Our starting design was a 126-residue nanobody, modelled with all three CDR loops against a largely helical face of a rhodanese domain-containing protein from Helicobacter.

The target: MNYSPIHPSSAEPICSANVIALLENTPDIQIIDIRESSDYAVDHIDGAKNFPMQDFASLSQEILAHPQTAYLLHCYSGYTVSVYGSYLVEMGAKNVYYFDESFYELKQALQNHHKQEQ

The starting binder: QVQLVESGGGLVQPGGSLRLSCAASGSIYFVVFMGWYRQAPGKQRELVAHIFSDGRAFYADSVKGRFTISRDNAKNTVYLQMNSLKPEDTAVYYCNELTVSGSSSSSRGYTVYLSWGQGTQVTVSS

Folding the sequences together gives this model.
Amino acid sequence: MNYSPIHPSSAEPICSANVIALLENTPDIQIIDIRESSDYAVDHIDGAKNFPMQDFASLSQEILAHPQTAYLLHCYSGYTVSVYGSYLVEMGAKNVYYFDESFYELKQALQNHHKQEQ
Amino acid sequence: QVQLVESGGGLVQPGGSLRLSCAASGSIYFVVFMGWYRQAPGKQRELVAHIFSDGRAFYADSVKGRFTISRDNAKNTVYLQMNSLKPEDTAVYYCNELTVSGSSSSSRGYTVYLSWGQGTQVTVSS
Repeated sequence: MNYSPIHPSSAEPICSANVIALLENTPDIQIIDIRESSDYAVDHIDGAKNFPMQDFASLSQEILAHPQTAYLLHCYSGYTVSVYGSYLVEMGAKNVYYFDESFYELKQALQNHHKQEQ
Repeated sequence: QVQLVESGGGLVQPGGSLRLSCAASGSIYFVVFMGWYRQAPGKQRELVAHIFSDGRAFYADSVKGRFTISRDNAKNTVYLQMNSLKPEDTAVYYCNELTVSGSSSSSRGYTVYLSWGQGTQVTVSS
């Protein structure tokens, strides 16, 4: 087993059906892309910050230092962020969400929402 | 694949000090943090302290000011200096380590591993 939390995970999963409601209710939310920097450079969510694995310590520090700020973590499939999100909550993070679907689905949901607001 | 070996536990009088060590071996992955948890009889395991690869540390409120976590990156070893020990600190202390294994171009990306040691007993008794 690759994951063994001290407490049950409380990082909140978000799917494409619910991500727009999250963004509307949390306008200052920070979108965090934990994919490799080469993948981020090819295509990424507008406004997302990139923290590949070598930056996970810095990402953890940022999230813990800003307990009032909400963070939406995403990767390619949702798997890595679900595991990492659980450890962030273990360390005391309060407002951590993870996107539980693929990068493509996140991008589609945001593009569709942007069209509706135009 | 990662082995964590704790040492330094023992019996100490209230007000005394102990220094725990945890040596990690077999880690070929990027280390995000190392930390200490403790479990007293009949209680859930609780966080004591974490230290990140850049040296920043986080502490449970119950140990702030009394315990100090530190790390020797060259030896992949973490230490817990425990001062002003109280009977309430009696527990088995577990070291842990979070590592990340990167697989470039994988649809899953990284694999995250949490590893635990077998624990070392600390007993604070008059």

Every structure and binding effect here was inferred by computation, not observed. CDR1 lay over target M53 and F56, CDR2 followed the helix bearing target Q61, and CDR3 stretched from target I34 to Y87. Each step mutated the best binder so far, the incumbent.

We began with V32L/S53V. In CDR1, V32 rested on target F56, while S53 in CDR2 grazed target A57. In silico, affinity declined relative to the incumbent. No reliable pose emerged, leaving the cause unclear.

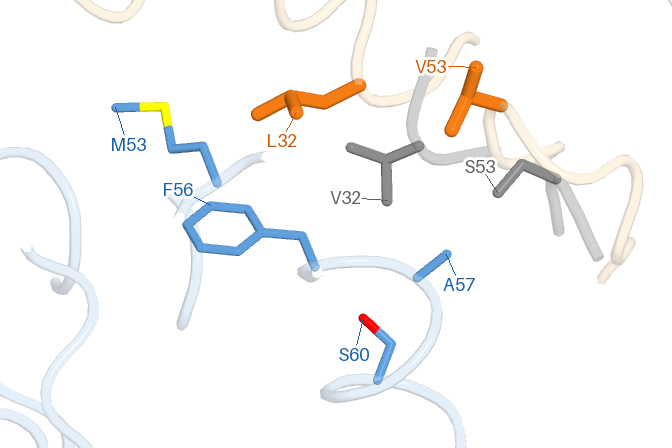
V32L/S53V near target M53, F56, A57 and S60, with old side chains gray, new ones orange and target residues blue. These views use one predicted model apiece and draw its polar contacts as dashes; some don't hold up in repeat predictions, and the text doesn't count them.

Next, V32I added one carbon to that valine beside target F56. Once it was introduced, the predicted interaction persisted essentially unaltered, and the incumbent stayed. Isoleucine met the same ring, apparently adding little, while binder Y110 lost a hydrogen bond to target M53's backbone.

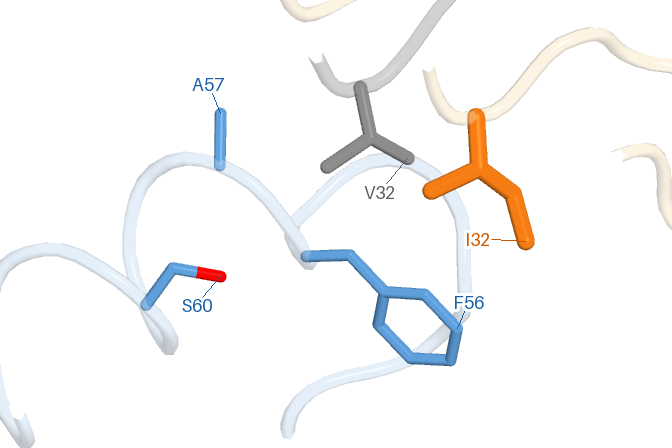
V32I beside target F56, A57 and S60.

D54S replaced a CDR2 aspartate that hydrogen-bonded to target Q61. It yielded a binder expected to grip far less firmly, with no dependable pose. Serine, shorter and uncharged, may have been unable to sustain that bond.

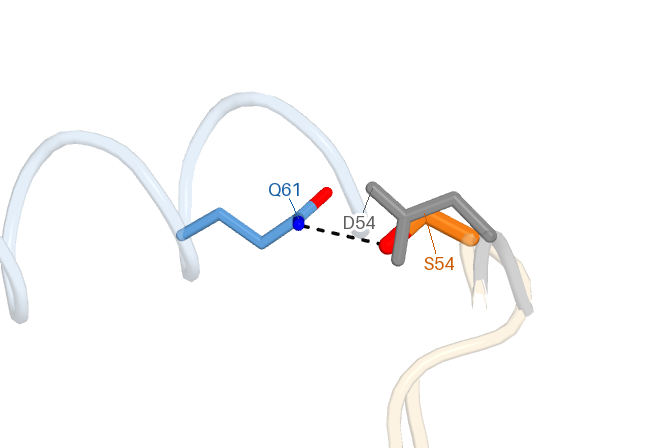
D54S beside target Q61.

F30S/Y113H changed a CDR1 ring lying against target M53 and Q54, and a CDR3 tyrosine without a steady partner. Computed affinity declined. The complex could not be placed confidently; losing the phenylalanine's packing was a plausible cause, though neither mutation was isolated.

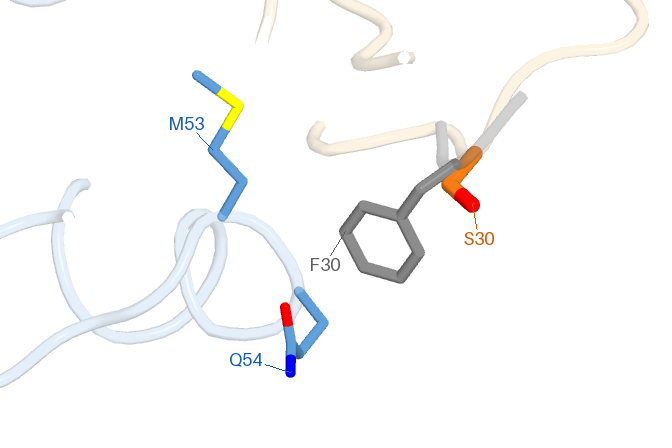
F30S beside target M53 and Q54.

Y110W enlarged a CDR3 tyrosine that nestled among target R35, E36, M53, F56 and T80, hydrogen-bonding to the backbone of I34, E36 and M53. With it introduced, the modelled interaction weakened, and no convincing pose remained. Tryptophan's bulk may have been hard to accommodate.

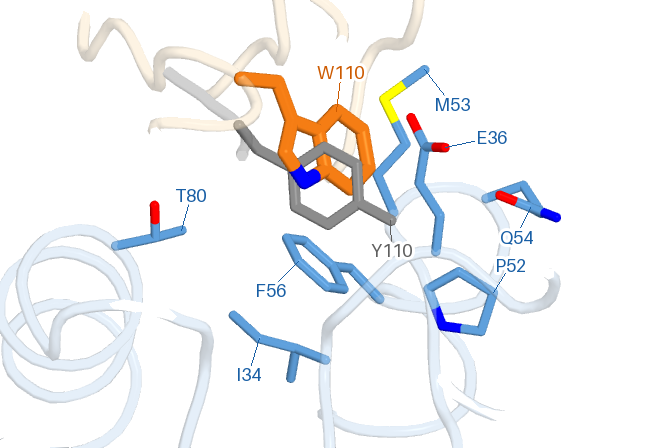
Y110W, laid onto the earlier pose, among target I34, E36, M53, F56 and T80.

Y113E put an acid at a position lacking stable target contact. The resulting binder was predicted to grip about as firmly, and was not kept. Glutamate found no partner either, which probably explained the indifference.

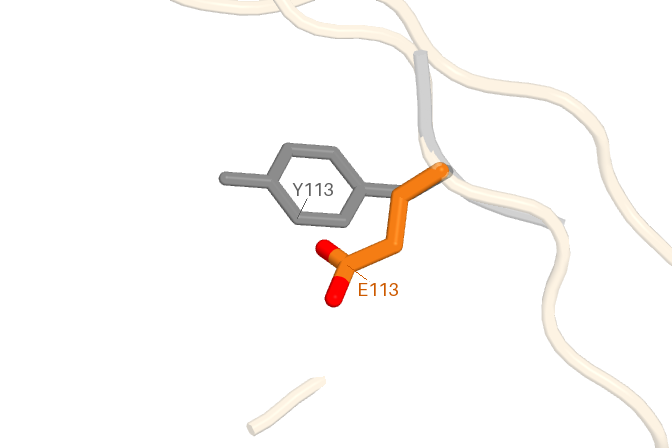
Y113E, with the old binder laid onto the new pose and no target residue close enough to draw.

V32Y brought a ring to the position touching target F56. In silico, affinity was on par with the incumbent, which stayed. The pose shifted: Y32 leaned on target M53 and binder N96 hydrogen-bonded to target Y87, but binder F30 left target Q54. Gains and losses seemingly cancelled.

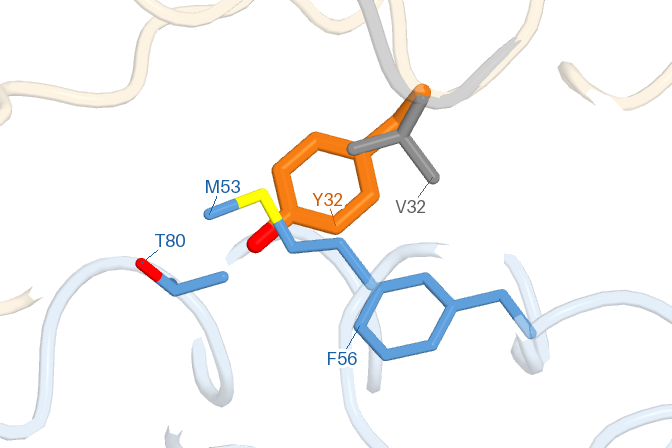
V32Y near target M53, F56 and T80, with the old binder laid onto the new pose.

V32I/V112A combined the earlier change beside target F56 with trimming a CDR3 valine that touched target T80 and V83. Once both were introduced, the predicted interaction strengthened, giving a new incumbent. A112 still touched V83, and a shifted pose brought binder F33 and F52 onto target F56. Since V32I alone had been neutral, the alanine probably let the binder resettle, perhaps with isoleucine's help.

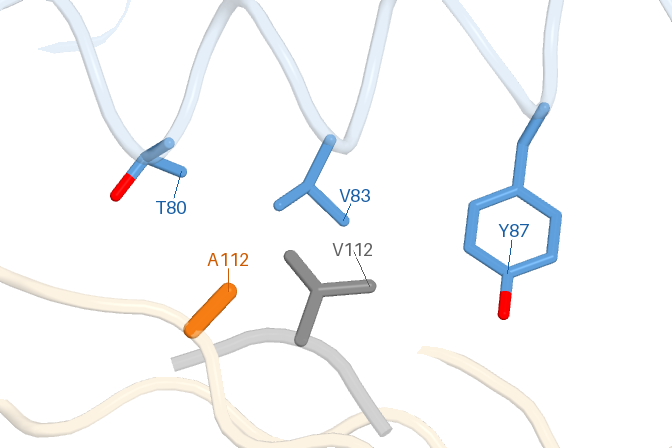
V112A near target T80, V83 and Y87.

F58M exchanged a CDR2 ring resting on target L64 and M91 for a flexible chain. This yielded a binder expected to hold on far less firmly. No trustworthy pose showed why, though a rigid aromatic may have suited the site better.

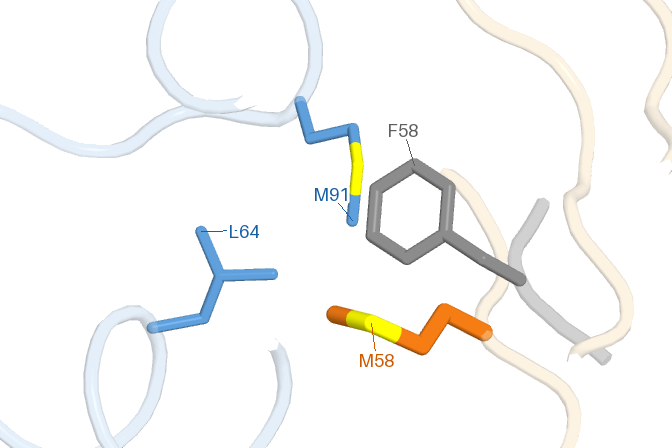
F58M beside target L64 and M91.

F33V/G109D altered a CDR1 ring touching target F56 and Y87, and a CDR3 glycine brushing target Y76. Computed affinity improved greatly, and both mutations were carried forward. V33 kept both partners, while D109 lay against target C75 and Y76 and hydrogen-bonded to S77's side chain and the backbone of Y76 and S77. As the pose shifted, framework R45 formed a salt bridge with target E90. Backbone amides and hydroxyls suit a carboxylate, a plausible explanation, although neither mutation was tested alone.

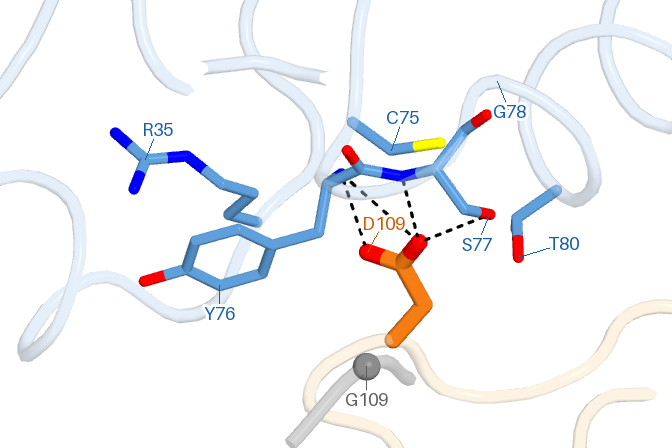
G109D beside target C75, Y76, S77 and G78.

F52W/N96V changed a CDR2 ring seated on target F56, A57, S60 and M91, and a CDR3 asparagine hydrogen-bonded to target Y87. With these in place, the modelled interaction weakened sharply. W52 traded F56 for Y87, binder V33 also left F56, and V96 could not make the hydrogen bond. Either mutation could have been responsible.

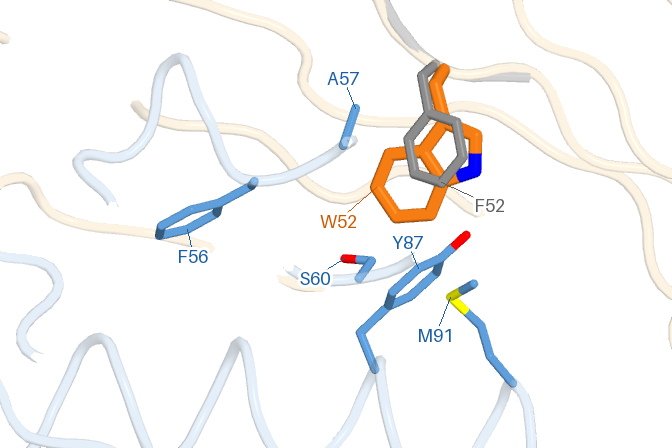
F52W among target F56, A57, S60, Y87 and M91.

F58Y/Y110P altered two rings: F58, by then against target Q61, and Y110, against target E36, M53, T80 and Y84. The pair yielded a binder predicted to grip about as firmly, so the incumbent stood. Y58 had no steady partner, but P110 still touched M53 and kept the backbone hydrogen bond to T80. That bond, which needs no particular side chain, may have mattered more than the ring.

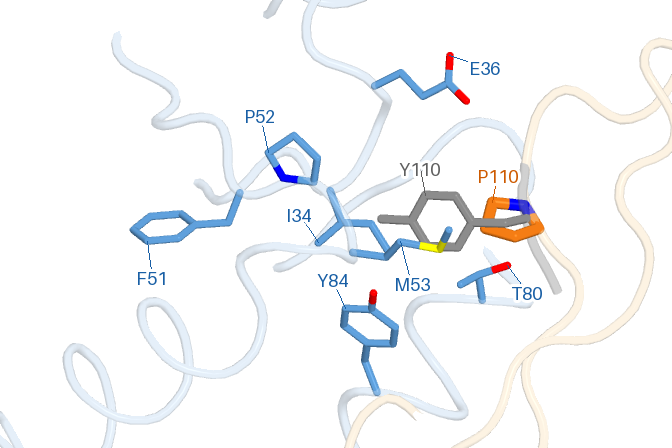
Y110P among target I34, E36, M53, T80 and Y84.

L114P replaced a CDR3 leucine lying on target S86 and Y87. In silico, affinity improved over the incumbent, and proline was kept. It sat against target V83 and Y87, while binder Y29 and I32 gained contact with target M53. Its compact ring may have fitted this nonpolar patch while stiffening the loop.

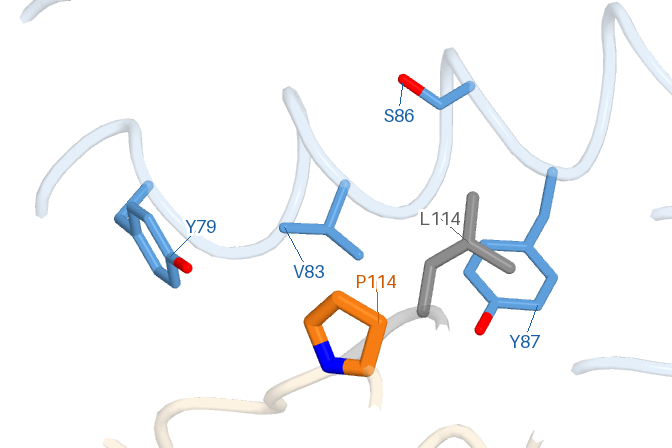
L114P near target Y79, V83, S86 and Y87.

F52W/A112G revisited the ring on target F56, A57, S60 and M91, and stripped the methyl from an alanine whose backbone bonded to target T80. Once they were introduced, the predicted interaction weakened greatly. In a shifted pose, W52 swapped S60 for target Y84, G112 only skimmed target Y79 and V83, and binder R45 lost its salt bridge. Tryptophan had now featured in two large setbacks, suggesting excess bulk, but glycine's flexibility could also have contributed.

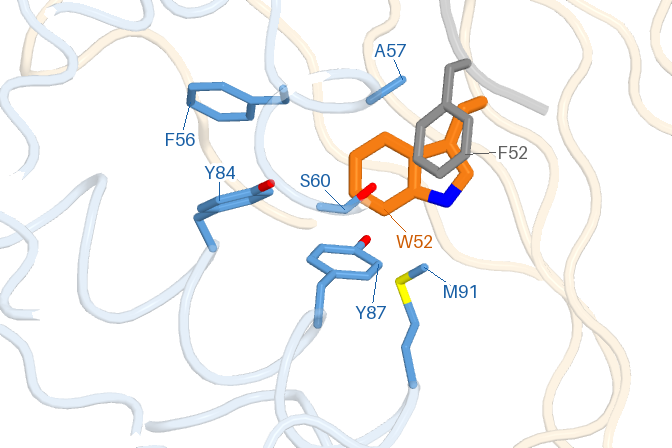
F52W among target F56, A57, Y84 and M91.

L98E/P114E put acids at two CDR3 positions covering target V83 and Y87, with L98 also touching target Y84. This yielded a binder expected to grip far less firmly. No credible pose emerged; burying two charges on a hydrophobic surface was probably too costly.

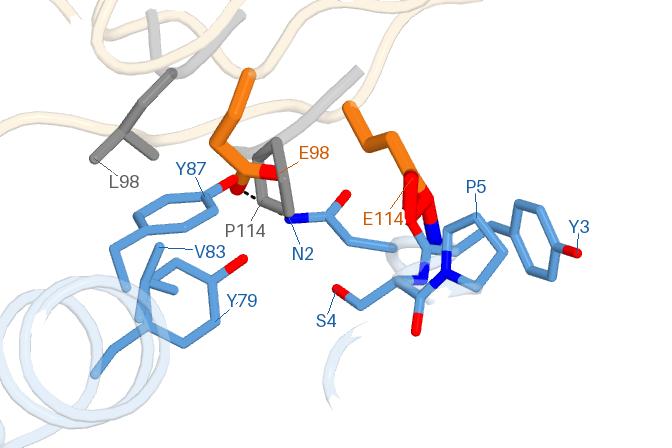
L98E/P114E near target Y79, V83 and Y87.

F30N replaced the ring on target M53 and Q54 with a small amide. Computed affinity declined relative to the incumbent. N30 retained only M53, which binder Y29 and I32 no longer reached. Despite gains elsewhere, CDR1 seemed to need the ring, consistent with the earlier serine variant.

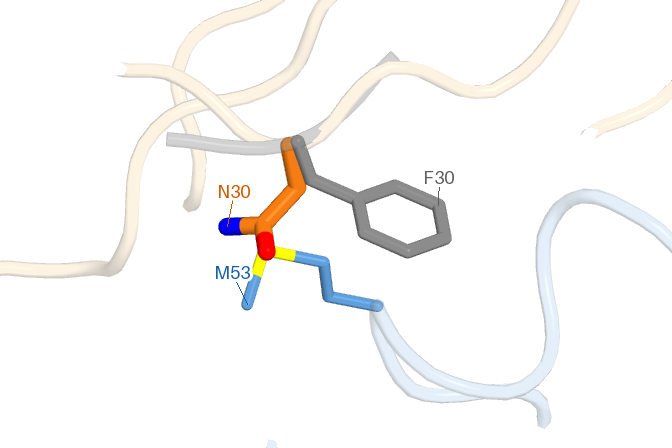
F30N beside target M53, with the old binder laid onto the new pose.

The best design overall therefore carried V32I/F33V/G109D/V112A/L114P, and was predicted to bind far better than the start.

Its sequence: QVQLVESGGGLVQPGGSLRLSCAASGSIYFVIVMGWYRQAPGKQRELVAHIFSDGRAFYADSVKGRFTISRDNAKNTVYLQMNSLKPEDTAVYYCNELTVSGSSSSSRDYTAYPSWGQGTQVTVSS

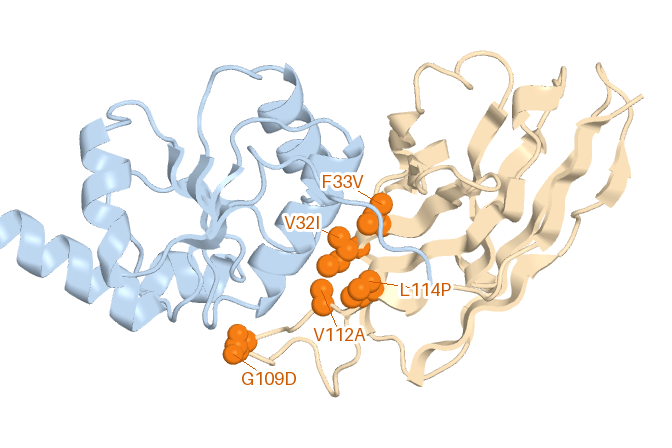
The final complex, with target pale blue, binder pale orange and side chains differing from the start as orange spheres.

So what did this target want? The predictions favored hydrophobic cover for target M53, F56 and M91, supplied by phenylalanines at binder positions 30, 52 and 58 alongside I32 and V33. Along the helix bearing target V83 and Y87, they favored nonpolar L98 and compact A112 and P114 on the binder. Polar contacts completed the interface: binder R45 with target E90, binder N96 with target Y87, and the CDR3 backbone with target T80. They also favored designs with binder D109 beside target Y76, and keeping binder D54, although the final contacts did not explain its importance.

The predictions disfavored small polar residues at binder position 30, serine at 54, methionine at 58 and tryptophan at 110. On the evidence of paired mutations only, they also argued against tryptophan at 52 and acids at 98 and 114.